The target was an ArsC family protein from Leptonema illini.

Target sequence: MGIRLYGYRKCGTSNKAEKLFKDAGLDYEFVDITEKAPTVAFLKKVLKQAVNPDGSRSIPLAKLANPSSTTYRELNMKEKLATLKEDELLALLASHSKMIKRPVVTDGERFTVGLNEELFEKIWIKA

Starting minibinder sequence: GAKLYRIIVSASKVPTEDDREDLGNQIDTVKDNNYQIELVQGYLKPAPDGNYVIDFYLTGKDPTKPFSELVKKYKLRIELIQ

Modelled complex:
Amino acid sequence: MGIRLYGYRKCGTSNKAEKLFKDAGLDYEFVDITEKAPTVAFLKKVLKQAVNPDGSRSIPLAKLANPSSTTYRELNMKEKLATLKEDELLALLASHSKMIKRPVVTDGERFTVGLNEELFEKIWIKA
Amino acid sequence: GAKLYRIIVSASKVPTEDDREDLGNQIDTVKDNNYQIELVQGYLKPAPDGNYVIDFYLTGKDPTKPFSELVKKYKLRIELIQ
């Protein structure tokens, strides 16, 4: 399975992750999440399998949400993250893809969310 | 203790909603082992003067230091709010 980078064309963090791949000479496919919204099933898999900086797996759901998005503010997602169930929260993310934290990077087996450069280097560049 | 500060950016540096969301995300991901930083909100908010602002608490001596790259890139101002 090849590497896929789920991002957004006007996102600086996505661009930085792409530059890291290009500088390392690694092939990847860019998937624009505003054109192809991730499914609830995909987001569930990301949530369970994404690697934390300490190497452990299963990230908190709050880390899958982008608090800087306009929709996050408008939906009062801070309150919803504290009160709604996981499936309800994942459905909100899938229906408002700009709320999804990016980049999400995977080769089908390994998953990272956001850009922690040290973790990104360890998982994707030096693998 | 922690003090409350405001980051201020000119609308001309973040002319679109996407630009504002992107800068907000960059600010929200700043980490520095010598500072404790907690944003009041994770997004840039319009101010009456037409600028955009984001407020944060910081424990540390220099509120500009952890944001220095962003300050240079976006010409940010950081002010103590009291």
């Amino acid at each position: 399975m090849g590497i896929r980078l789920y991002g957004y064309r006007k996102c600086g963090t996505s661009n930085k992750a792409e530059k890291l791949f290009k500088d390392a000479g690694l092939d990847y496919e860019f998937v624009d999440i505003t054109e192809k919204a991730p499914t609830v099933a995909f987001l569930k898999k990301v949530l369970k399998q994404a690697v934390n900086p300490d190497g452990s797996r299963s990230i908190p759901l709050a880390k899958l949400a982008n608090p800087s998005s306009t929709t996050y503010r408008e939906l009062n997602m801070k309150e919803k993250l504290a009160t709604l169930k996981e499936d309800e929260l994942l459905a909100l993310l899938a229906s408002h893809s700009k709320m999804i934290k990016r980049p999400v990077v995977t080769d089908g087996e390994r998953f990272t969310v956001g850009l922690n450069e040290e973790l990104f280097e360890k998982i994707w560049i030096k693998a | 203790g922690a003090k409350l500060y405001r980051i201020i950016v000119s609308a001309s540096k973040v002319p679109t909603e996407d630009d504002r969301e992107d800068l907000g995300n960059q600010i929200d991901t700043v980490k520095d082992n010598n500072y404790q930083i907690e944003l009041v909100q994770g997004y840039l908010k319009p101010a009456p003067d037409g600028n955009y602002v984001i407020d944060f608490y910081l424990t540390g001596k220099d509120p500009t230091k952890p944001f220095s790259e962003l300050v240079k890139k976006y010409k940010l101002r950081i002010e103590l709010i009291q």

All structures and binding outcomes described here were computed, and none was measured in an experiment.

## Round 1: G24->R

Relative to the starting design, which served as the first baseline, G24->R weakened the predicted association with the target. G24, in the binder's first helix, had made a backbone hydrogen bond to target S68. The variant could not be placed on the target with confidence, so its contacts were unknown. A long, charged arginine may have been hard to accommodate where the helix ran so close to the target. The edit was dropped.

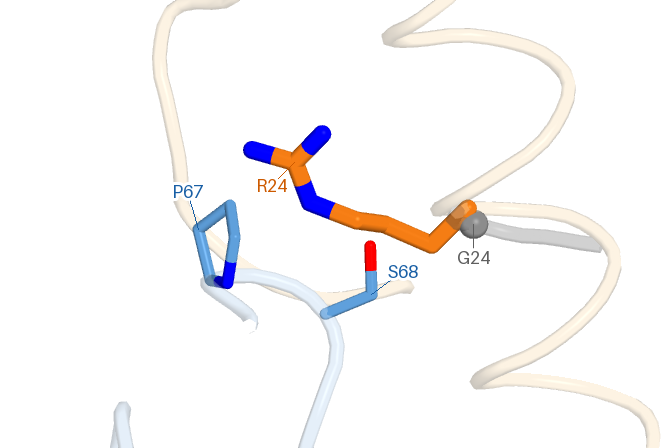
G24->R, laid onto the earlier design's pose near target P67 and S68, with the old side chain in gray, the new one in orange and target residues in blue. Dashes in these pictures mark polar contacts in a single prediction; the discussion ignores those that don't recur across predictions.

## Round 2: D18->S

With D18->S, binding was predicted to be poorer than the baseline's. Binder D18, also in the first helix, had hydrogen-bonded to target Y8, packed against Y8 and K10, and formed salt bridges with K10 and K98. No reliable pose emerged for the variant. Serine is short and neutral, so the likely cost was the loss of a negative charge between the target's lysines. D18 stayed.

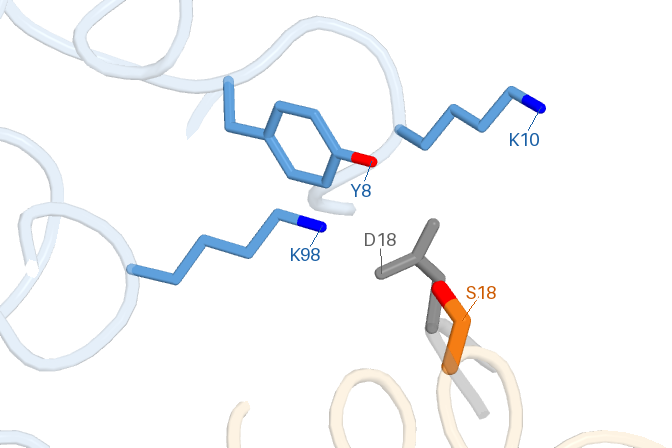
D18->S beside target Y8, K10 and K98.

## Round 3: Q41->E

Predicted binding after Q41->E was better than that of the baseline. Neither residue at this binder loop position kept a steady contact with the target, and elsewhere binder N25 lost its hydrogen bond to target K101. Added negative charge might have suited a target surface rich in lysine and arginine, but the contacts did not explain the gain. The variant became the baseline.

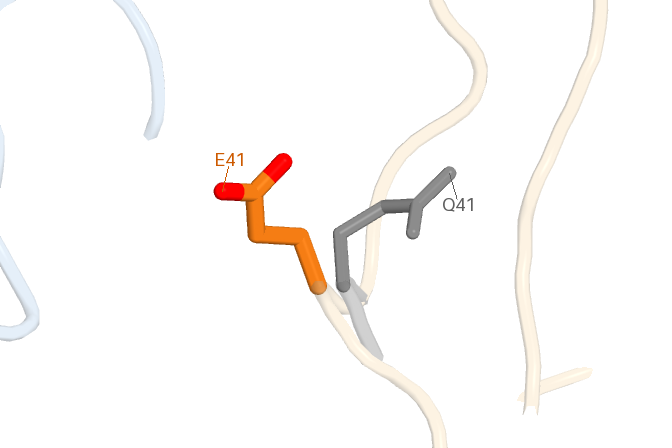
Q41->E, with no target residue close enough to be drawn.

## Round 4: P66->V

According to the prediction, the P66->V variant bound the target far better than the baseline. Position 66 lay in the binder's second helix and had no steady target contact before or after, yet the interface shifted. Binder E17 gained a salt bridge to target R73, binder Q26 packed against target G12, and binder T29 hydrogen-bonded to target T13. Meanwhile, binder D18 lost its hold on target Y8 and its packing against K10.

Proline restricts the backbone and lacks the amide hydrogen used in helical hydrogen bonds, so replacing it may have let the binder settle into a more suitable shape. The edit was carried forward.

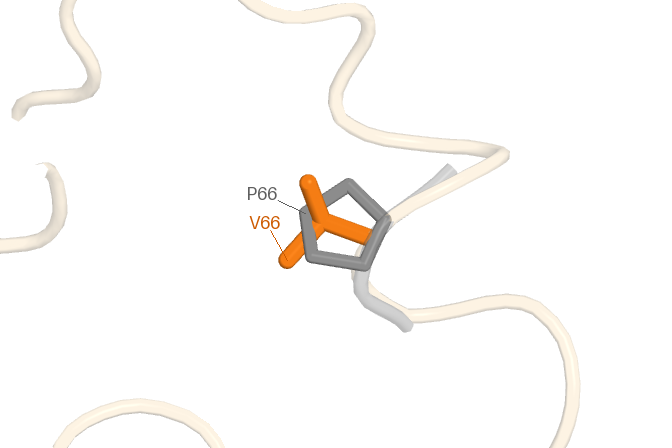
P66->V, with the old binder laid onto the new pose and no target residue near enough to show.

## Round 5: N25->D

The N25->D variant showed essentially unchanged binding in the prediction. In the binder's first helix, aspartate kept the asparagine's hydrogen bond to target T13 and the backbone hydrogen bond to S68, as might be expected of a similarly shaped residue. Target S68 gained a backbone hydrogen bond from binder E21 and lost those from G24 and G42, while binder K31 no longer sat near the like-charged target K101. These exchanges apparently balanced out, and the baseline stood.

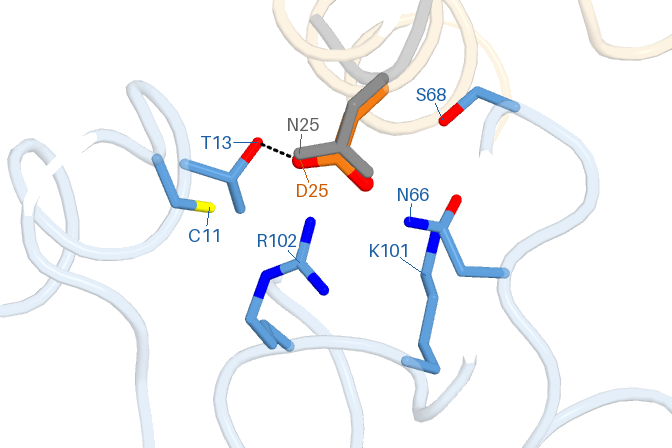
N25->D among target C11, T13, N66, S68, K101 and R102.

## Round 6: D18->E/D22->L/N25->D/Y35->P

For D18->E/D22->L/N25->D/Y35->P, the call was that predicted binding went up. In the baseline, binder D18 had only its salt bridge to target K98. The longer glutamate kept that, added one to K10, and reached Y8 with a hydrogen bond and packing. One helical turn along, binder D22 had packed on target C11 and hydrogen-bonded to the backbone of G12. Leucine gave up that bond but lay against Y8, K10 and C11, where an aromatic ring, a lysine's carbon chain and a cysteine offered nonpolar surface.

Binder D25 traded the hydrogen bond to target T13 for a salt bridge to R102, while loop position 35 stayed clear of the target. Elsewhere, binder E21 lost its salt bridge to target K98, and binder E17 came near the like-charged target E74. No single edit could be credited, and N25->D alone had made little difference. All four entered the baseline.

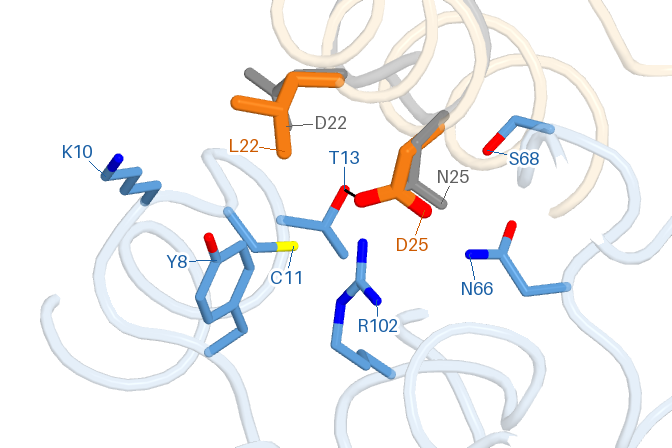
N25->D and D22->L, with target Y8, K10, C11, T13, S68 and R102 among the residues drawn.

## Round 7: E17->G/E18->D/L22->T/E41->L

Relative to the baseline, E17->G/E18->D/L22->T/E41->L greatly weakened the modelled association. Glycine at binder position 17 lost the contacts with target T70 and R73. The shorter D18 and T22 only grazed target K10, leaving the patch around Y8 largely uncovered, and binder L41 lost the glutamate's faint contact with target K78. New hydrogen bonds from binder D25 to target N66 and S68 did not compensate. Lost reach at 18 and 22 was a plausible cause, although glycine can also destabilize a helix and the edits were not separated. None was kept.

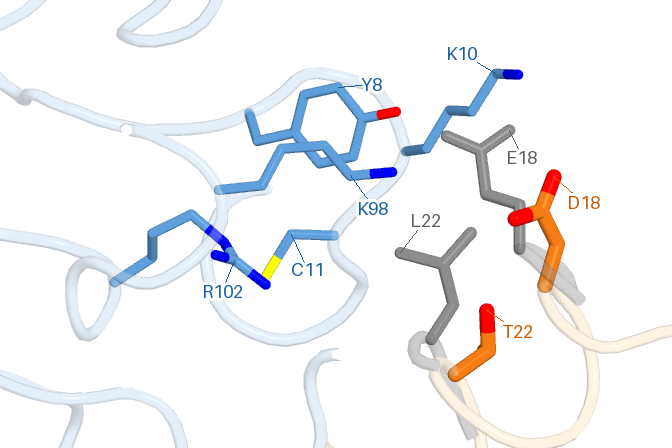
E18->D and L22->T facing target Y8, K10, C11, K98 and R102.

## Round 8: E17->L/L22->D/G24->M/D25->E

With E17->L/L22->D/G24->M/D25->E, binding was expected to be poorer than the baseline's. Binder L17 merely brushed target T70. Aspartate at binder position 22 recovered the hydrogen bond to target G12 but lost the packing on Y8 and K10. Binder M24 and E25 both packed against target S68, and E25 hydrogen-bonded to T13 instead of pairing with R102.

Further along the helix, binder D28 lost its packing on target P67, and binder D32 its backbone hydrogen bond to target N116. The added bulk near S68 may have displaced the helix, but the blame could not be assigned to one edit. The set was discarded.

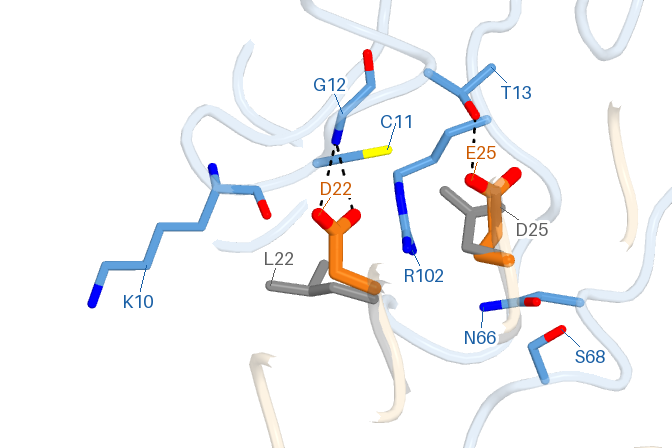
D25->E and L22->D near target K10, C11, G12, T13, S68 and R102.

## Round 9: Y43->L

Modelled binding after Y43->L was on par with that of the baseline. This binder loop tyrosine had rested against target S68 and R73. Leucine still packed on R73 and added a backbone hydrogen bond to it, while binder E17 lost both its salt bridge to R73 and its unfavorable proximity to target E74. The backbone hydrogen bonds to target S68 also changed partners. The aromatic ring seemed dispensable, but with nothing gained overall, Y43 stayed.

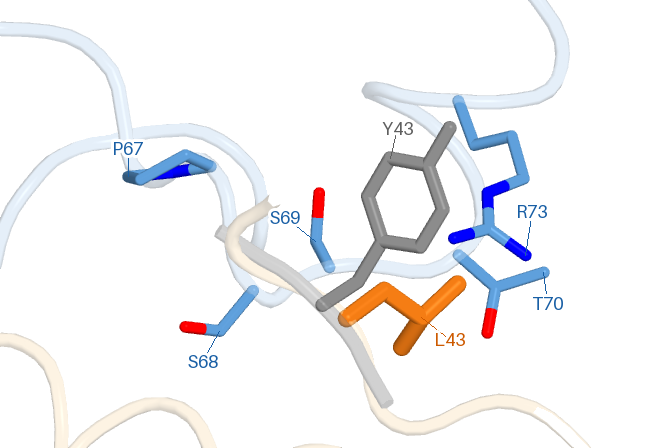
Y43->L next to target P67, S68, S69, T70 and R73.

## Round 10: D25->L/D28->Y/N33->R/V40->D

According to the prediction, the D25->L/D28->Y/N33->R/V40->D variant bound far worse than the baseline. Binder D25 and D28 had formed salt bridges with target R102 and K101, respectively. Binder N33 had hydrogen-bonded to the backbone of target L115 and E117 and packed on N116, whereas binder V40, in a loop, had scarcely reached target K78. The variant had no trustworthy pose. Removing acids that faced basic residues and enlarging N33 could each have hurt, but that remained an inference. The baseline was retained.

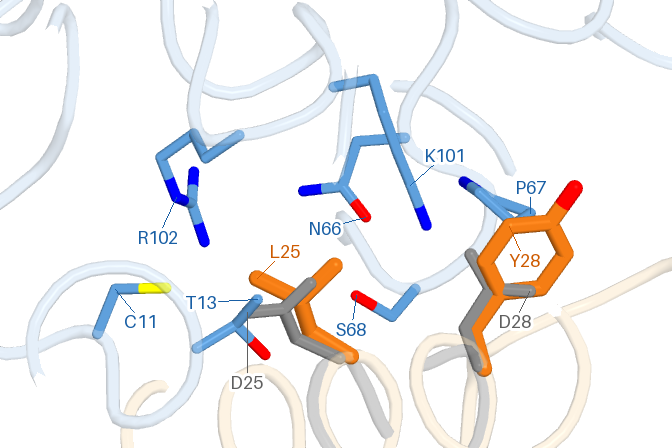
D28->Y and D25->L, laid onto the earlier design's pose near target P67, S68, K101 and R102.

## Round 11: N33->Q

The N33->Q variant showed reduced binding in the model. At this position in the binder's first helix, glutamine still packed on target N116 and hydrogen-bonded to the backbone of E117, but the bond to the backbone of L115 disappeared. Both side chains end in an amide, so the extra methylene probably put that group out of register with the target loop. N33 was kept.

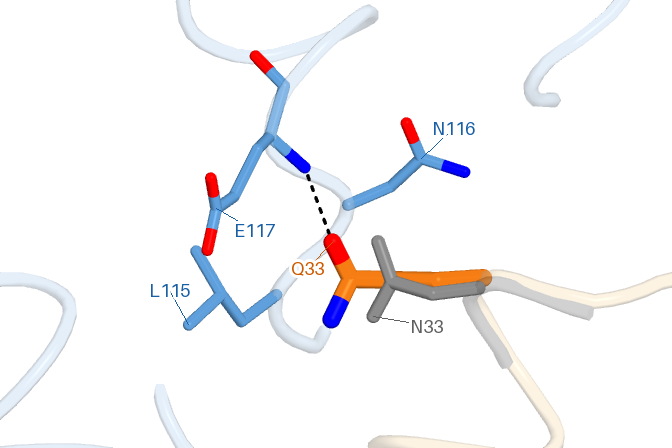
N33->Q against target L115, N116 and E117.

## Round 12: E17->A

The call for E17->A was that predicted binding stayed about flat. Binder E17 had hydrogen-bonded to and packed on target T70 and formed a salt bridge with R73, but it also lay near the negatively charged target E74. Alanine made no steady contact. Relief from repulsion, together with alanine's preference for helices, may have offset the losses. This also suggested that losing E17's contacts did not by itself explain rounds 7 and 8. The baseline did not change.

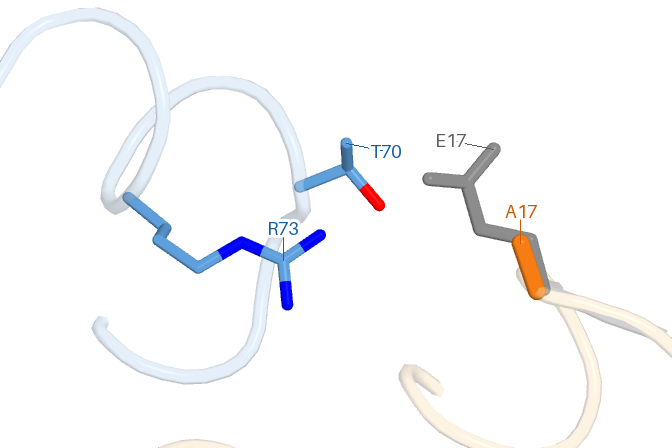
E17->A near target T70 and R73.

## Round 13: L58->Y

Relative to the baseline, L58->Y did not appreciably alter the predicted association. The position lay in the binder's fourth strand, and neither leucine nor tyrosine made steady contact with the target. The larger side chain appeared to be tolerated without benefit, and it was not adopted.

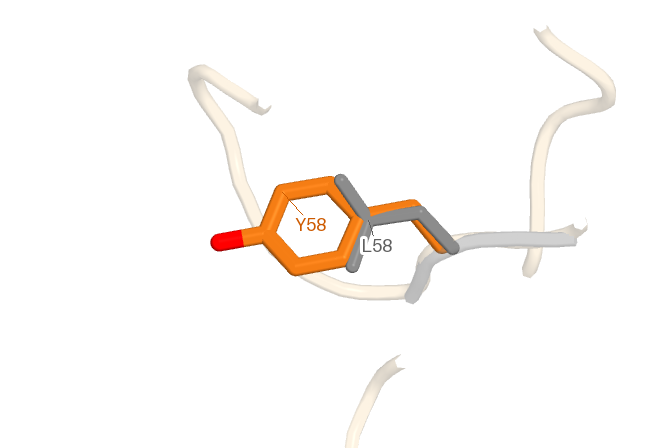
L58->Y, with no target residue within drawing range.

## Round 14: E17->S/L22->F/D25->H/N33->S

With E17->S/L22->F/D25->H/N33->S, binding was predicted to be far poorer than the baseline's. The model could not settle on a dependable pose. Binder F22 may have been too bulky for the patch at target Y8, K10 and C11, H25 lacked the negative charge that had paired with target R102, and S33 may have been too short to reach the target backbone at L115 and E117. Given round 12, position 17 seemed the least likely cause. All four edits were dropped.

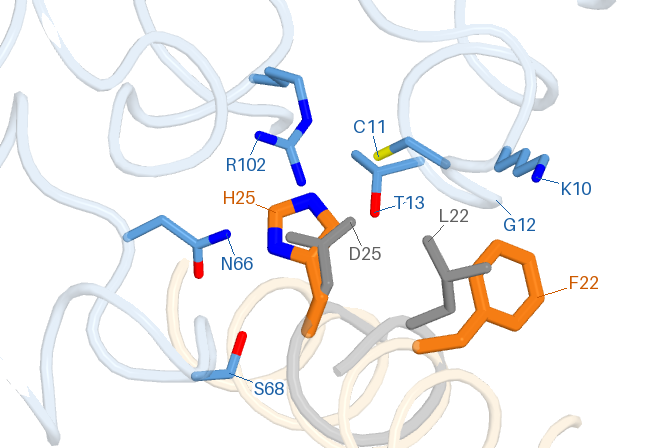
D25->H and L22->F beside target K10, C11, G12, T13, S68 and R102.

## Round 15: Y43->Q

Computed binding after Y43->Q was comparable to that of the baseline. Glutamine in this binder loop packed against target S68 and R73, as tyrosine had. With aromatic, aliphatic and polar side chains all faring alike, the position seemed to need little more than some contact with R73. Y43 remained.

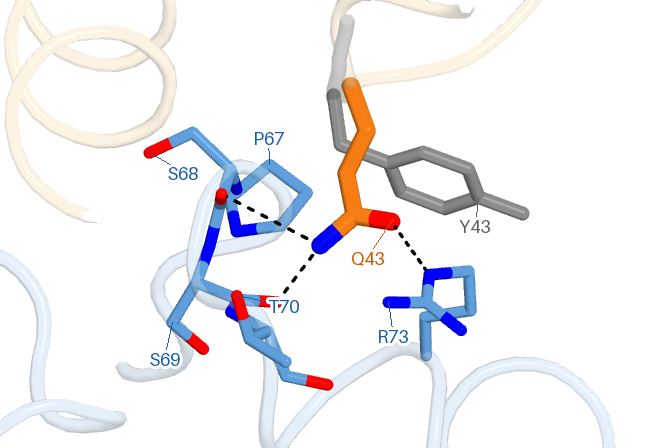
Y43->Q alongside target P67, S68, S69, T70 and R73.

## Round 16: E18->W

According to the prediction, the E18->W variant bound far worse than the baseline. Tryptophan packed against target Y8, K10 and K98, but the glutamate's salt bridges to the lysines and its hydrogen bond to Y8 were gone. Binder L22 also lost its packing on target Y8, perhaps crowded out by the large ring. As in round 2, the site appeared to need negative charge, for which bulk was no substitute. The edit was rejected.

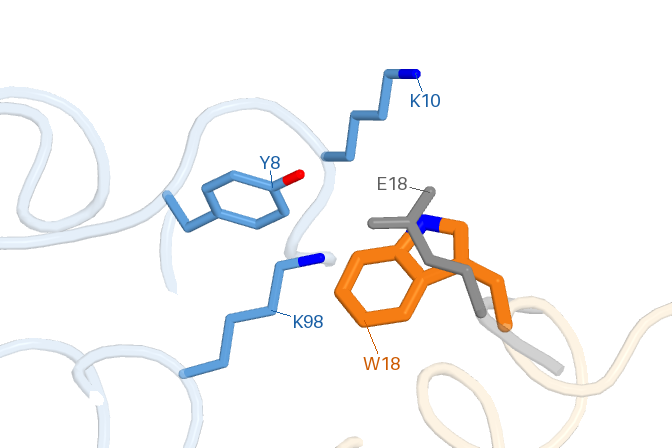
E18->W among target Y8, K10 and K98.

## The final design

The best design was the baseline set in round 6, carrying D18->E/D22->L/N25->D/Y35->P/Q41->E/P66->V. It was predicted to bind far better than the starting design, with a confidently modelled interface.

Final sequence: GAKLYRIIVSASKVPTEEDRELLGDQIDTVKDNNPQIELVEGYLKPAPDGNYVIDFYLTGKDPTKVFSELVKKYKLRIELIQ

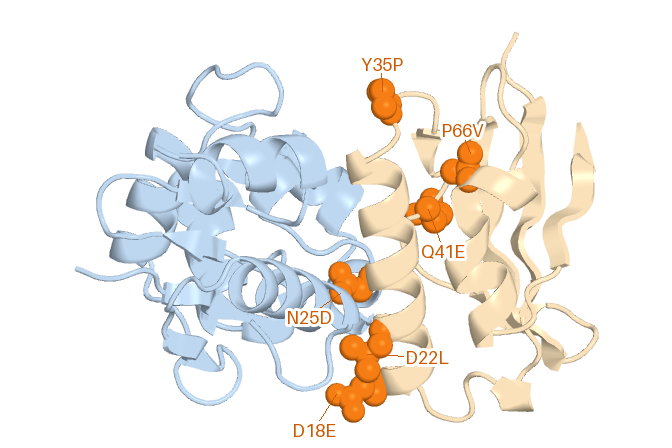
The whole final complex, with the target in pale blue, the binder in pale orange and side chains that differ from the start as orange spheres.

## What the predictions favored

The predictions favored a binder whose first helix presented acidic side chains to the target's basic surface. Binder position 18 called for an acid, with glutamate reaching target Y8, K10 and K98 in the best design. Beside it, the medium-sized, nonpolar L22 covered target Y8, K10 and C11, although it was never tested alone. Binder D25 paired with target R102, though asparagine had done as well in an earlier baseline, and binder D28 and D32 paired with target K101. Position 33 favored asparagine's short amide against the target backbone at L115 and E117.

Binder E21 against target S68 to T70, T29 against target T13, and E69 with target K16 completed the main contacts, but were never edited. Away from direct contact, the predictions preferred valine to proline at binder position 66 and glutamate to glutamine at 41. Binder positions 17, 43 and 58 tolerated the single edits tried.

The changes to avoid, on these predictions, were removing the charge at binder position 18, putting arginine in place of the close-lying G24, lengthening N33, and replacing several of the first helix's contact residues with side chains that lost their reach or their charge pairing.